The target is a bacterial hemerythrin-like domain-containing protein.

Target sequence: MLIEKVNPVAFEPMNEIHNRELEYVNRLYEAIENDSNVEKAYEEFLNDVKEHFAFEEKLMEKYNFFAIVPHKMEHDRILNELEELKKDLNDREYLKDYLTKSFVPWLENHINTIDTVTAGFFKMVNATI

Starting minibinder: MKKTELLLKRGKEVAKKHGLLFQFELPEGDEVKVYAADKDYTDIYLIKLDENGNLLSVEKIEF

Predicted starting complex, target first:
């Protein structure tokens, strides 16, 4: 298991999505360790990341979150990295290094910083889905 | 003035003194988290106050 938990944020729908993302990144990590179904696990992981970011961005737009621009810039950067990584899926060590040394540290920091601010804002404005 | 109104006033005052635009604040335990932005809304700052409105810290959020 690559990552067991992340810090909760003040808006529960985001916690549900973050915990689901942990499941997908852990499944991808296990697929890499077993050298089995890596491409399928990557596709599922990438789709989960897209759904995660789309949920947050839609809600940020709906409620006019003041820092939507820098938050979305982070999301766009990560999605670009993940789309480019598709070219290197057969390099299992490179993919494993990306997850352990780049994606997971980014996810933890992203949740602890801008997602914490965003979730606090959603709580303050009583955001609904 | 109610305590919540005092803390809102303090949050706005501290943001203004630092050249920042107050956005919102949330109480958290014995502290109040005040979120503010620069004039261009590219940087976000966290201002922490204690429960009496005293300034504890001002930090740029690095993400």
């Amino acid at each position: 298991m690559l990552i067991e938990k992340v810090n909760p944020v003040a808006f529960e729908p985001m916690n549900e999505i973050h915990n689901r993302e942990l499941e997908y990144v852990n499944r991808l990590y296990e697929a890499i360790e077993n050298d089995s179904n890596v491409e399928k696990a990557y596709e599922e992981f990438l789709n989960d990341v897209k759904e995660h970011f789309a949920f947050e961005e839609k809600l940020m737009e709906k409620y006019n979150f003041f820092a939507i621009v820098p938050h979305k810039m982070e999301h766009d950067r990560i999605l670009n990295e993940l789309e480019e990584l598709k070219k290197d899926l057969n390099d299992r060590e490179y993919l494993k290094d990306y997850l352990t040394k780049s994606f997971v540290p980014w996810l933890e920091n992203h949740i602890n910083t801008i997602d914490t601010v965003t979730a606090g804002f959603f709580k303050m404005v009583n955001a609904t889905i | 003035m109610k305590k919540t109104e005092l803390l809102l006033k303090r949050g706005k005052e501290v943001a203004k003194k630092h050249g920042l635009l107050f956005q919102f604040e949330l109480p958290e335990g014995d502290e109040v988290k005040v979120y503010a932005a620069d004039k261009d809304y590219t940087d976000i700052y966290l201002i922490k106050l204690d429960e009496n409105g005293n300034l504890l810290s001002v930090e740029k959020i690095e993400f």

Every structure here, and every gain, loss or tie in binding, is computed rather than measured.

## Candidate 1

The binder receives p.Thr42Val and p.Phe63Ser. Its Thr42 only grazes target Pro70, while its terminal Phe63 rests against target Pro70, Glu74 and Ile114. Set against the starting parent, the candidate's predicted binding is far inferior. Val42 makes no lasting contact and Ser63 just brushes target Asn109 and Thr113, although binder Leu26 gains target Lys123. Losing the large nonpolar terminal side chain is a plausible cause.

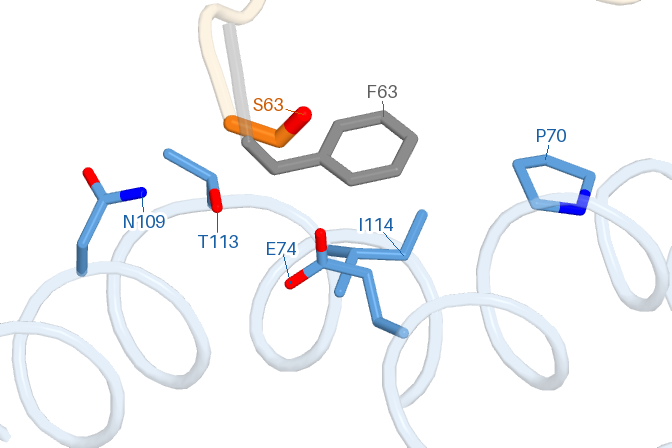
The p.Phe63Ser replacement, old side chain gray and new orange, with target Pro70, Glu74 and Ile114 among the blue residues. Here and below, any dashes link polar atoms that lie close in one sampled model; the text goes by what most predictions agree on, which may be fewer bonds.

## Candidate 2

Here p.Thr4Glu alters a binder helix position with no steady target contact, and p.Phe63Ile replaces the ring lying on target Pro70, Glu74 and Ile114. This form is predicted to grip more tightly and becomes the parent. Glu4 stays out of the interface, while Ile63 keeps target Glu74 and Ile114. A branched aliphatic group may fit there better than a ring, though Glu4 could also contribute.

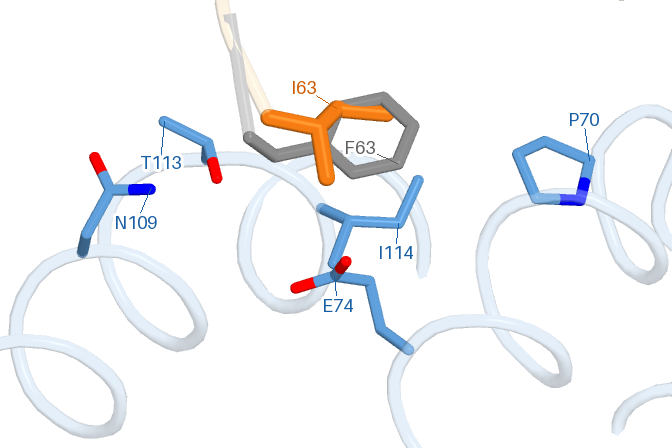
The p.Phe63Ile replacement beside target Pro70, Glu74 and Ile114.

## Candidate 3

The replacements are p.Tyr35Val and p.Glu62Ser. Binder Tyr35 leans on target Val117 from the second strand, and Glu62 skims target Asn109 and Thr113. Following these changes, modelled binding is much weaker. Val35 reaches target Phe66 and Val117, Ser62 hydrogen-bonds to target Asn109 and Thr113, and binder Pro27 gains contacts too. However, binder Ile44 loses target Val117, so the additions may come at the expense of central packing.

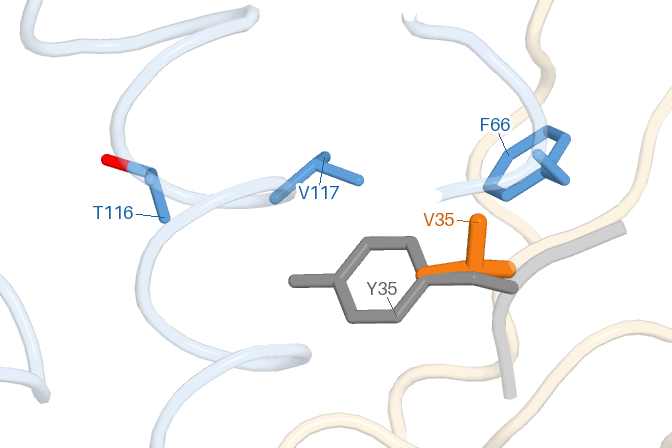
The p.Tyr35Val replacement with target Phe66, Thr116 and Val117.

## Candidate 4

One binder loop takes both p.Tyr41Thr and p.Thr42Gly. Tyr41 touches target Phe66, whereas Thr42 has no steady partner. The predicted grip is far looser than before. Neither new residue holds the target. Removing the ring while making its neighbour flexible may unsettle the loop, but neither change can be blamed alone.

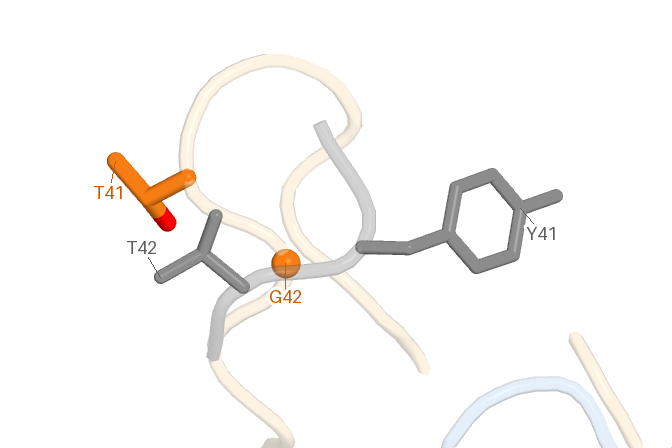
The p.Tyr41Thr and p.Thr42Gly replacements, with the parent overlaid on the new pose and no target residue near enough to draw.

## Candidate 5

Now p.Tyr41Thr comes with p.Ile63Val, changing the binder residues that touch target Phe66 and target Glu74 and Ile114, respectively. Computed binding is about level with that of the parent, which is retained. Thr41 has no steady contact, and Val63 keeps only target Ile114. The tyrosine thus seems dispensable in this setting, and valine may preserve enough nonpolar contact at the terminus.

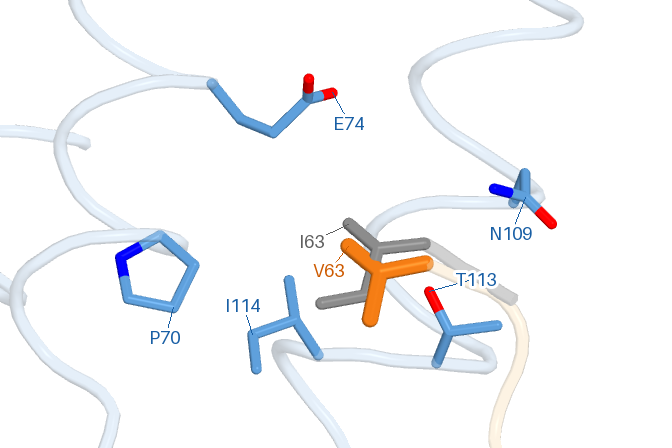
The p.Ile63Val replacement near target Glu74 and Ile114.

## Candidate 6

This candidate combines p.Gln23Met with p.Ile63Gly. Binder Gln23, on the first strand, lies against target Phe66, and Ile63 against target Glu74 and Ile114. This form is expected to grip far less tightly. No reliable bound arrangement emerges, so its contacts are unknown, but glycine has no side chain to cover target Ile114.

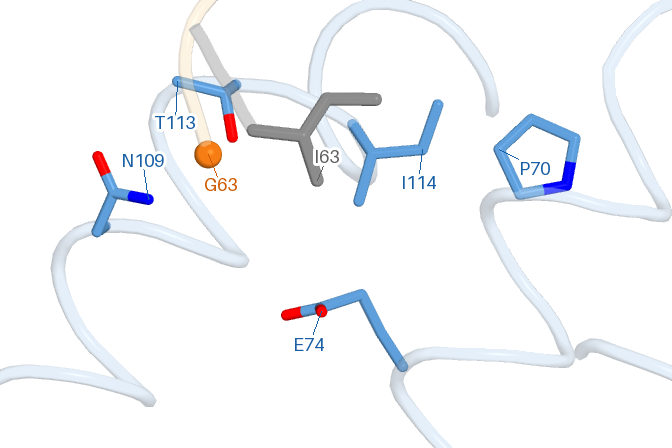
The p.Ile63Gly replacement, overlaid on the parent's pose, near target Glu74 and Ile114.

## Candidate 7

With p.Gln23Val and p.Ile63Gln, the same contacts are in play: target Phe66 for the first, Glu74 and Ile114 for the second. Afterwards, the binder is predicted to bind much more weakly. It docks differently, with Val23 on target Phe66 and Val117, while Gln63 touches target Val69 and hydrogen-bonds to the Phe66 backbone. A polar terminus may no longer secure the original orientation.

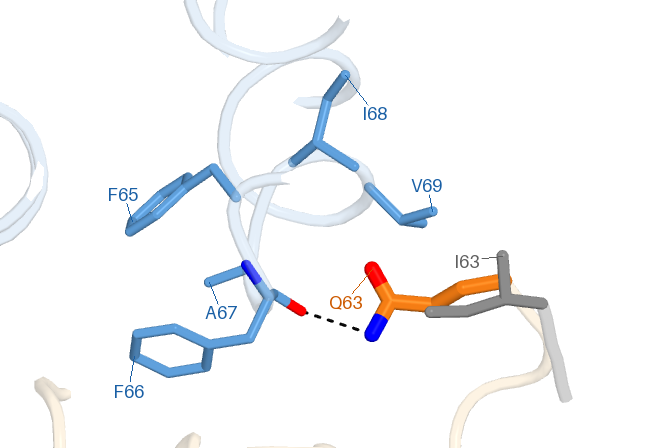
The p.Ile63Gln replacement near target Phe66 and Val69, with the parent overlaid on the new pose.

## Candidate 8

The binder's first strand takes p.Phe24Leu and p.Leu26Ala. Phe24 nestles among target Phe66, Val117, Gly120, Phe121 and Met124, and Leu26 also covers Gly120. The modelled grip is much looser than before, and no dependable pose is found. Glycine leaves a hollow on the target helix, which the two smaller side chains probably cannot fill.

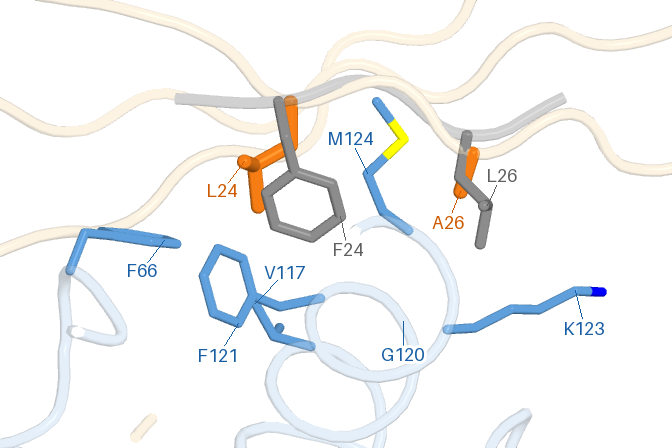
The p.Phe24Leu and p.Leu26Ala replacements, overlaid on the parent's pose, with target Phe66, Gly120, Phe121 and Met124.

## Candidate 9

Next come p.Ala37Thr and p.Thr42Gly. Binder Ala37 meets target Phe66 from the second strand, while Thr42 makes no lasting contact. Compared with the parent, predicted binding is superior, and both replacements are carried forward.

Thr37 still meets target Phe66, and Gly42 remains unengaged. Binder Tyr41 gains target Val69 and Pro70, although binder Phe24 loses target Val117 and binder Ile44 loses target Ala67. Glycine may let the loop lay its tyrosine down more fully, an option missing in candidate 4, but its effect cannot be separated from that of Thr37.

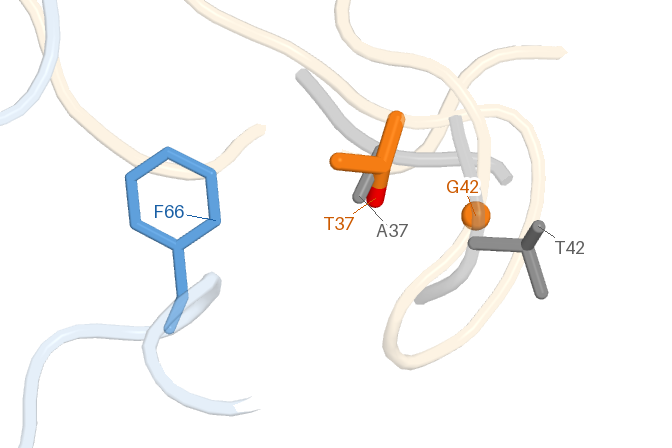
The p.Ala37Thr and p.Thr42Gly replacements with target Phe66.

## Candidate 10

The binder's tail receives p.Ile61Asn and p.Glu62Gln. Ile61 sits on target Thr113, and Glu62 grazes target Asn109 and Thr113. This form is predicted to hold less tightly. Asn61 keeps the Thr113 contact, Gln62 adds a backbone hydrogen bond to it, and binder Phe24 regains target Val117. These contacts do not explain the decline, though partly burying a polar amide could be costly.

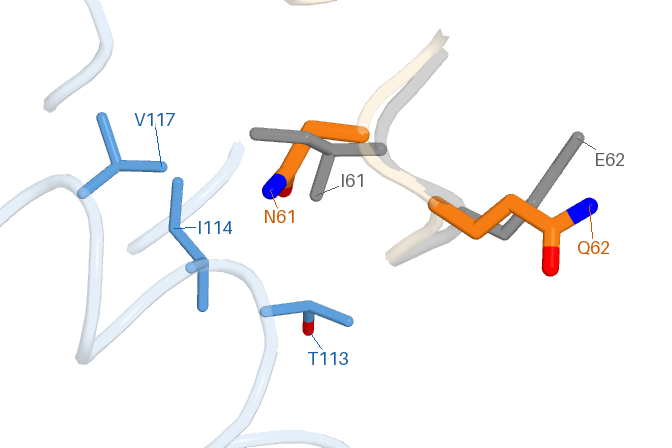
The p.Ile61Asn and p.Glu62Gln replacements beside target Thr113, Ile114 and Val117.

## Candidate 11

Here the pair is p.Ile44Leu and p.Ile63Arg. Binder Ile44, on the third strand, bridges target Phe66 and Val117, while Ile63 touches target Glu74 and Ile114. Following the replacements, computed binding is far weaker. The binder shifts, putting Leu44 on target Ala67 and Pro70 and Arg63 on target Phe66, while its Leu26 leaves target Gly120, Lys123 and Met124. Altered branching, a long charged terminus, or both may spoil the fit.

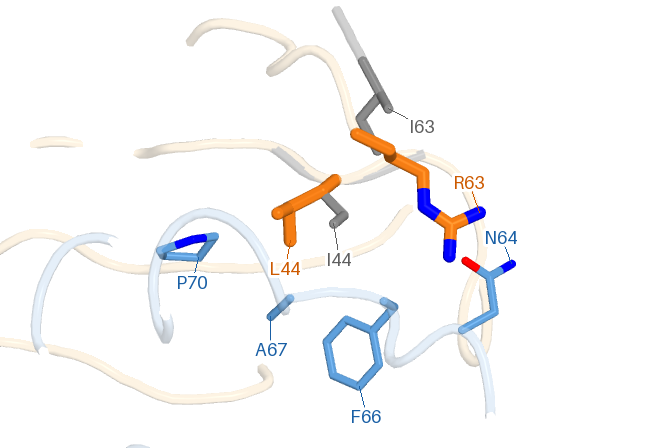
The p.Ile44Leu and p.Ile63Arg replacements near target Phe66, Ala67 and Pro70, with the parent overlaid on the new pose.

## Candidate 12

This candidate carries p.Tyr41Thr and p.Ile44Asp. Binder Tyr41 now spans target Phe66, Val69 and Pro70, and Ile44 contacts target Phe66 and Val117. The expected grip is far looser than before, with no trustworthy pose. Aspartate would put a charge against nonpolar side chains, a likely penalty on top of losing the ring.

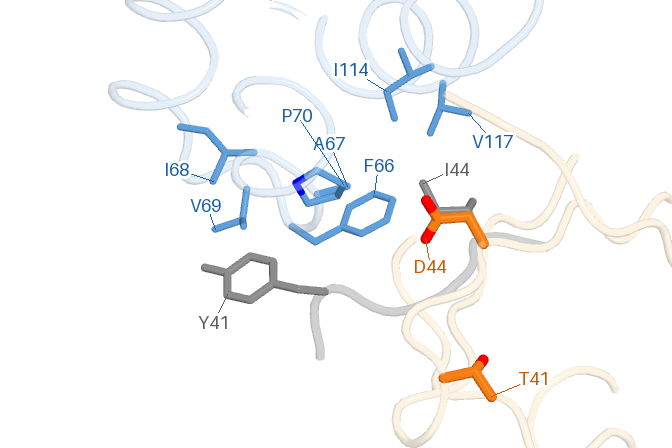
The p.Tyr41Thr and p.Ile44Asp replacements, overlaid on the parent's pose, with target Phe66, Val69, Pro70 and Val117.

## Candidate 13

Both p.Gln23Asn and p.Ile44Arg change binder residues touching target Phe66, with Ile44 also reaching target Val117. Against the parent, modelled binding is far inferior. The docking is too uncertain to assign contacts, but arginine is probably too long and too charged for this hydrophobic spot.

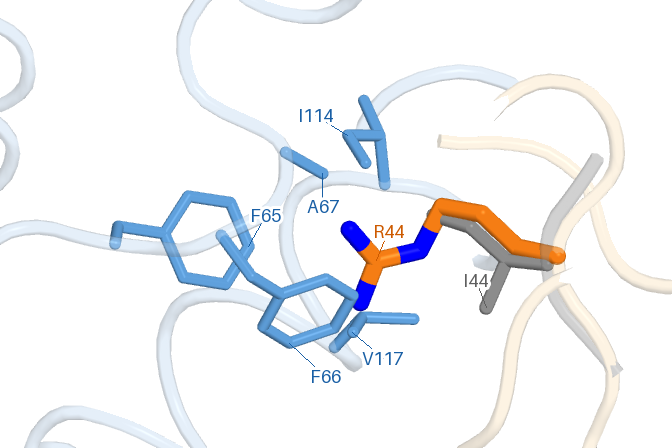
The p.Ile44Arg replacement, overlaid on the parent's pose, near target Phe66 and Val117.

## Candidate 14

Now p.Gln23Met accompanies p.Ile63Lys. In the parent, Gln23 contacts target Phe66, and Ile63 contacts target Glu74 and Ile114. This form is predicted to grip much less tightly. It adopts another pose: Met23 touches target Thr113 and Ile114 and makes a backbone hydrogen bond to target Asn109, while Lys63 lands on target Phe66. The two positions roughly trade places, suggesting that the original orientation has lost its support.

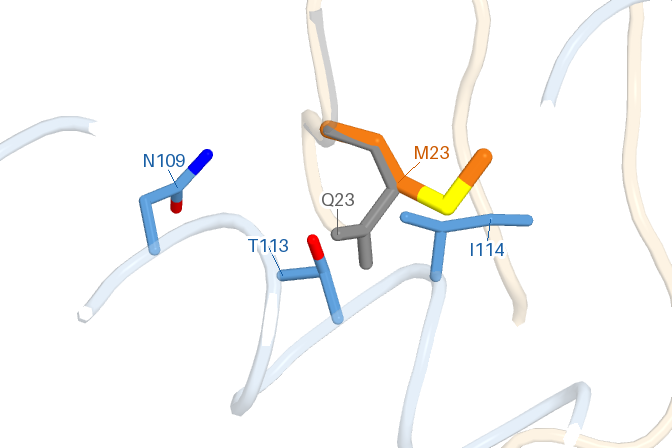
The p.Gln23Met replacement near target Asn109, Thr113 and Ile114, with the parent overlaid on the new pose.

## Candidate 15

The binder takes p.Tyr35Glu and p.Ile63Val, at positions touching target Val117 and target Glu74 and Ile114, respectively. With these changes, it is expected to bind far more weakly, and it finds no convincing pose. Since Val63 is tolerated in candidate 5, the likelier culprit is a carboxylate facing the target's nonpolar Val117.

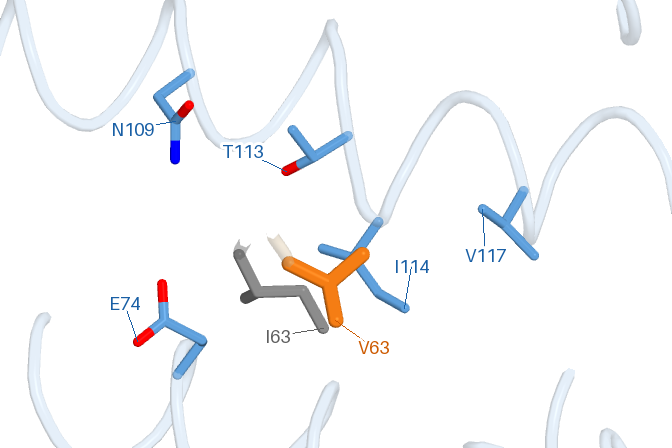
The p.Ile63Val replacement, overlaid on the parent's pose, with target Glu74, Ile114 and Val117.

## Candidate 16

Here p.Gln23Tyr changes a binder residue on target Phe66, and p.Ile63Thr the one on target Glu74 and Ile114. The computed grip is much looser than before. No pose is reliable, but a bulky ring might crowd the first site while a hydroxyl makes the second less hydrophobic.

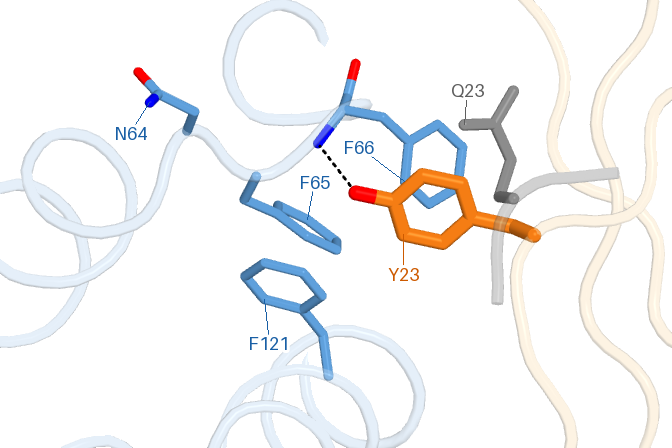
The p.Gln23Tyr replacement near target Phe65, Phe66 and Phe121.

## What the predictions favor

The best design is candidate 9, which carries p.Thr4Glu, p.Ala37Thr, p.Thr42Gly and p.Phe63Ile and is predicted to bind far better than the start.

Final sequence: MKKEELLLKRGKEVAKKHGLLFQFELPEGDEVKVYATDKDYGDIYLIKLDENGNLLSVEKIEI

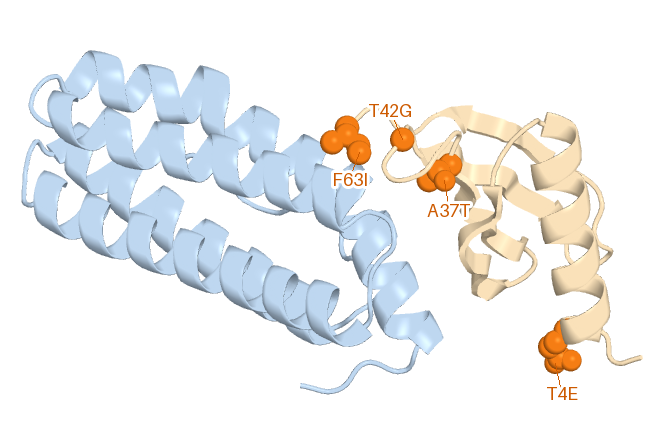
The final complex, with the target pale blue, the binder pale orange and side chains that differ from the start as orange spheres.

The predictions favor a largely nonpolar sheet covering target loop residue Phe66 and the helical surface from Thr113 to Met124. On the binder, that means bulky hydrophobic Phe24 and Leu26 around target Gly120, aromatic Tyr35 on target Val117, and branched Ile44 between target Phe66 and Val117. Binder Gln23 and Thr37 also flank Phe66, and the pairing of Thr37 with Gly42 goes with broader contact for binder Tyr41.

At the binder's tail, they favor aliphatic side chains: Ile61 on target Thr113 and Ile63 on target Ile114. Because replacements come in pairs, these individual preferences remain inferences. The changes to avoid on the binder appear to be charge at 35 or 44, shrinking 24 and 26 together, and a tiny, polar or charged residue at 63, even a positive one beside target Glu74. Keeping the hydrophobic fit looks more valuable here than adding hydrogen bonds.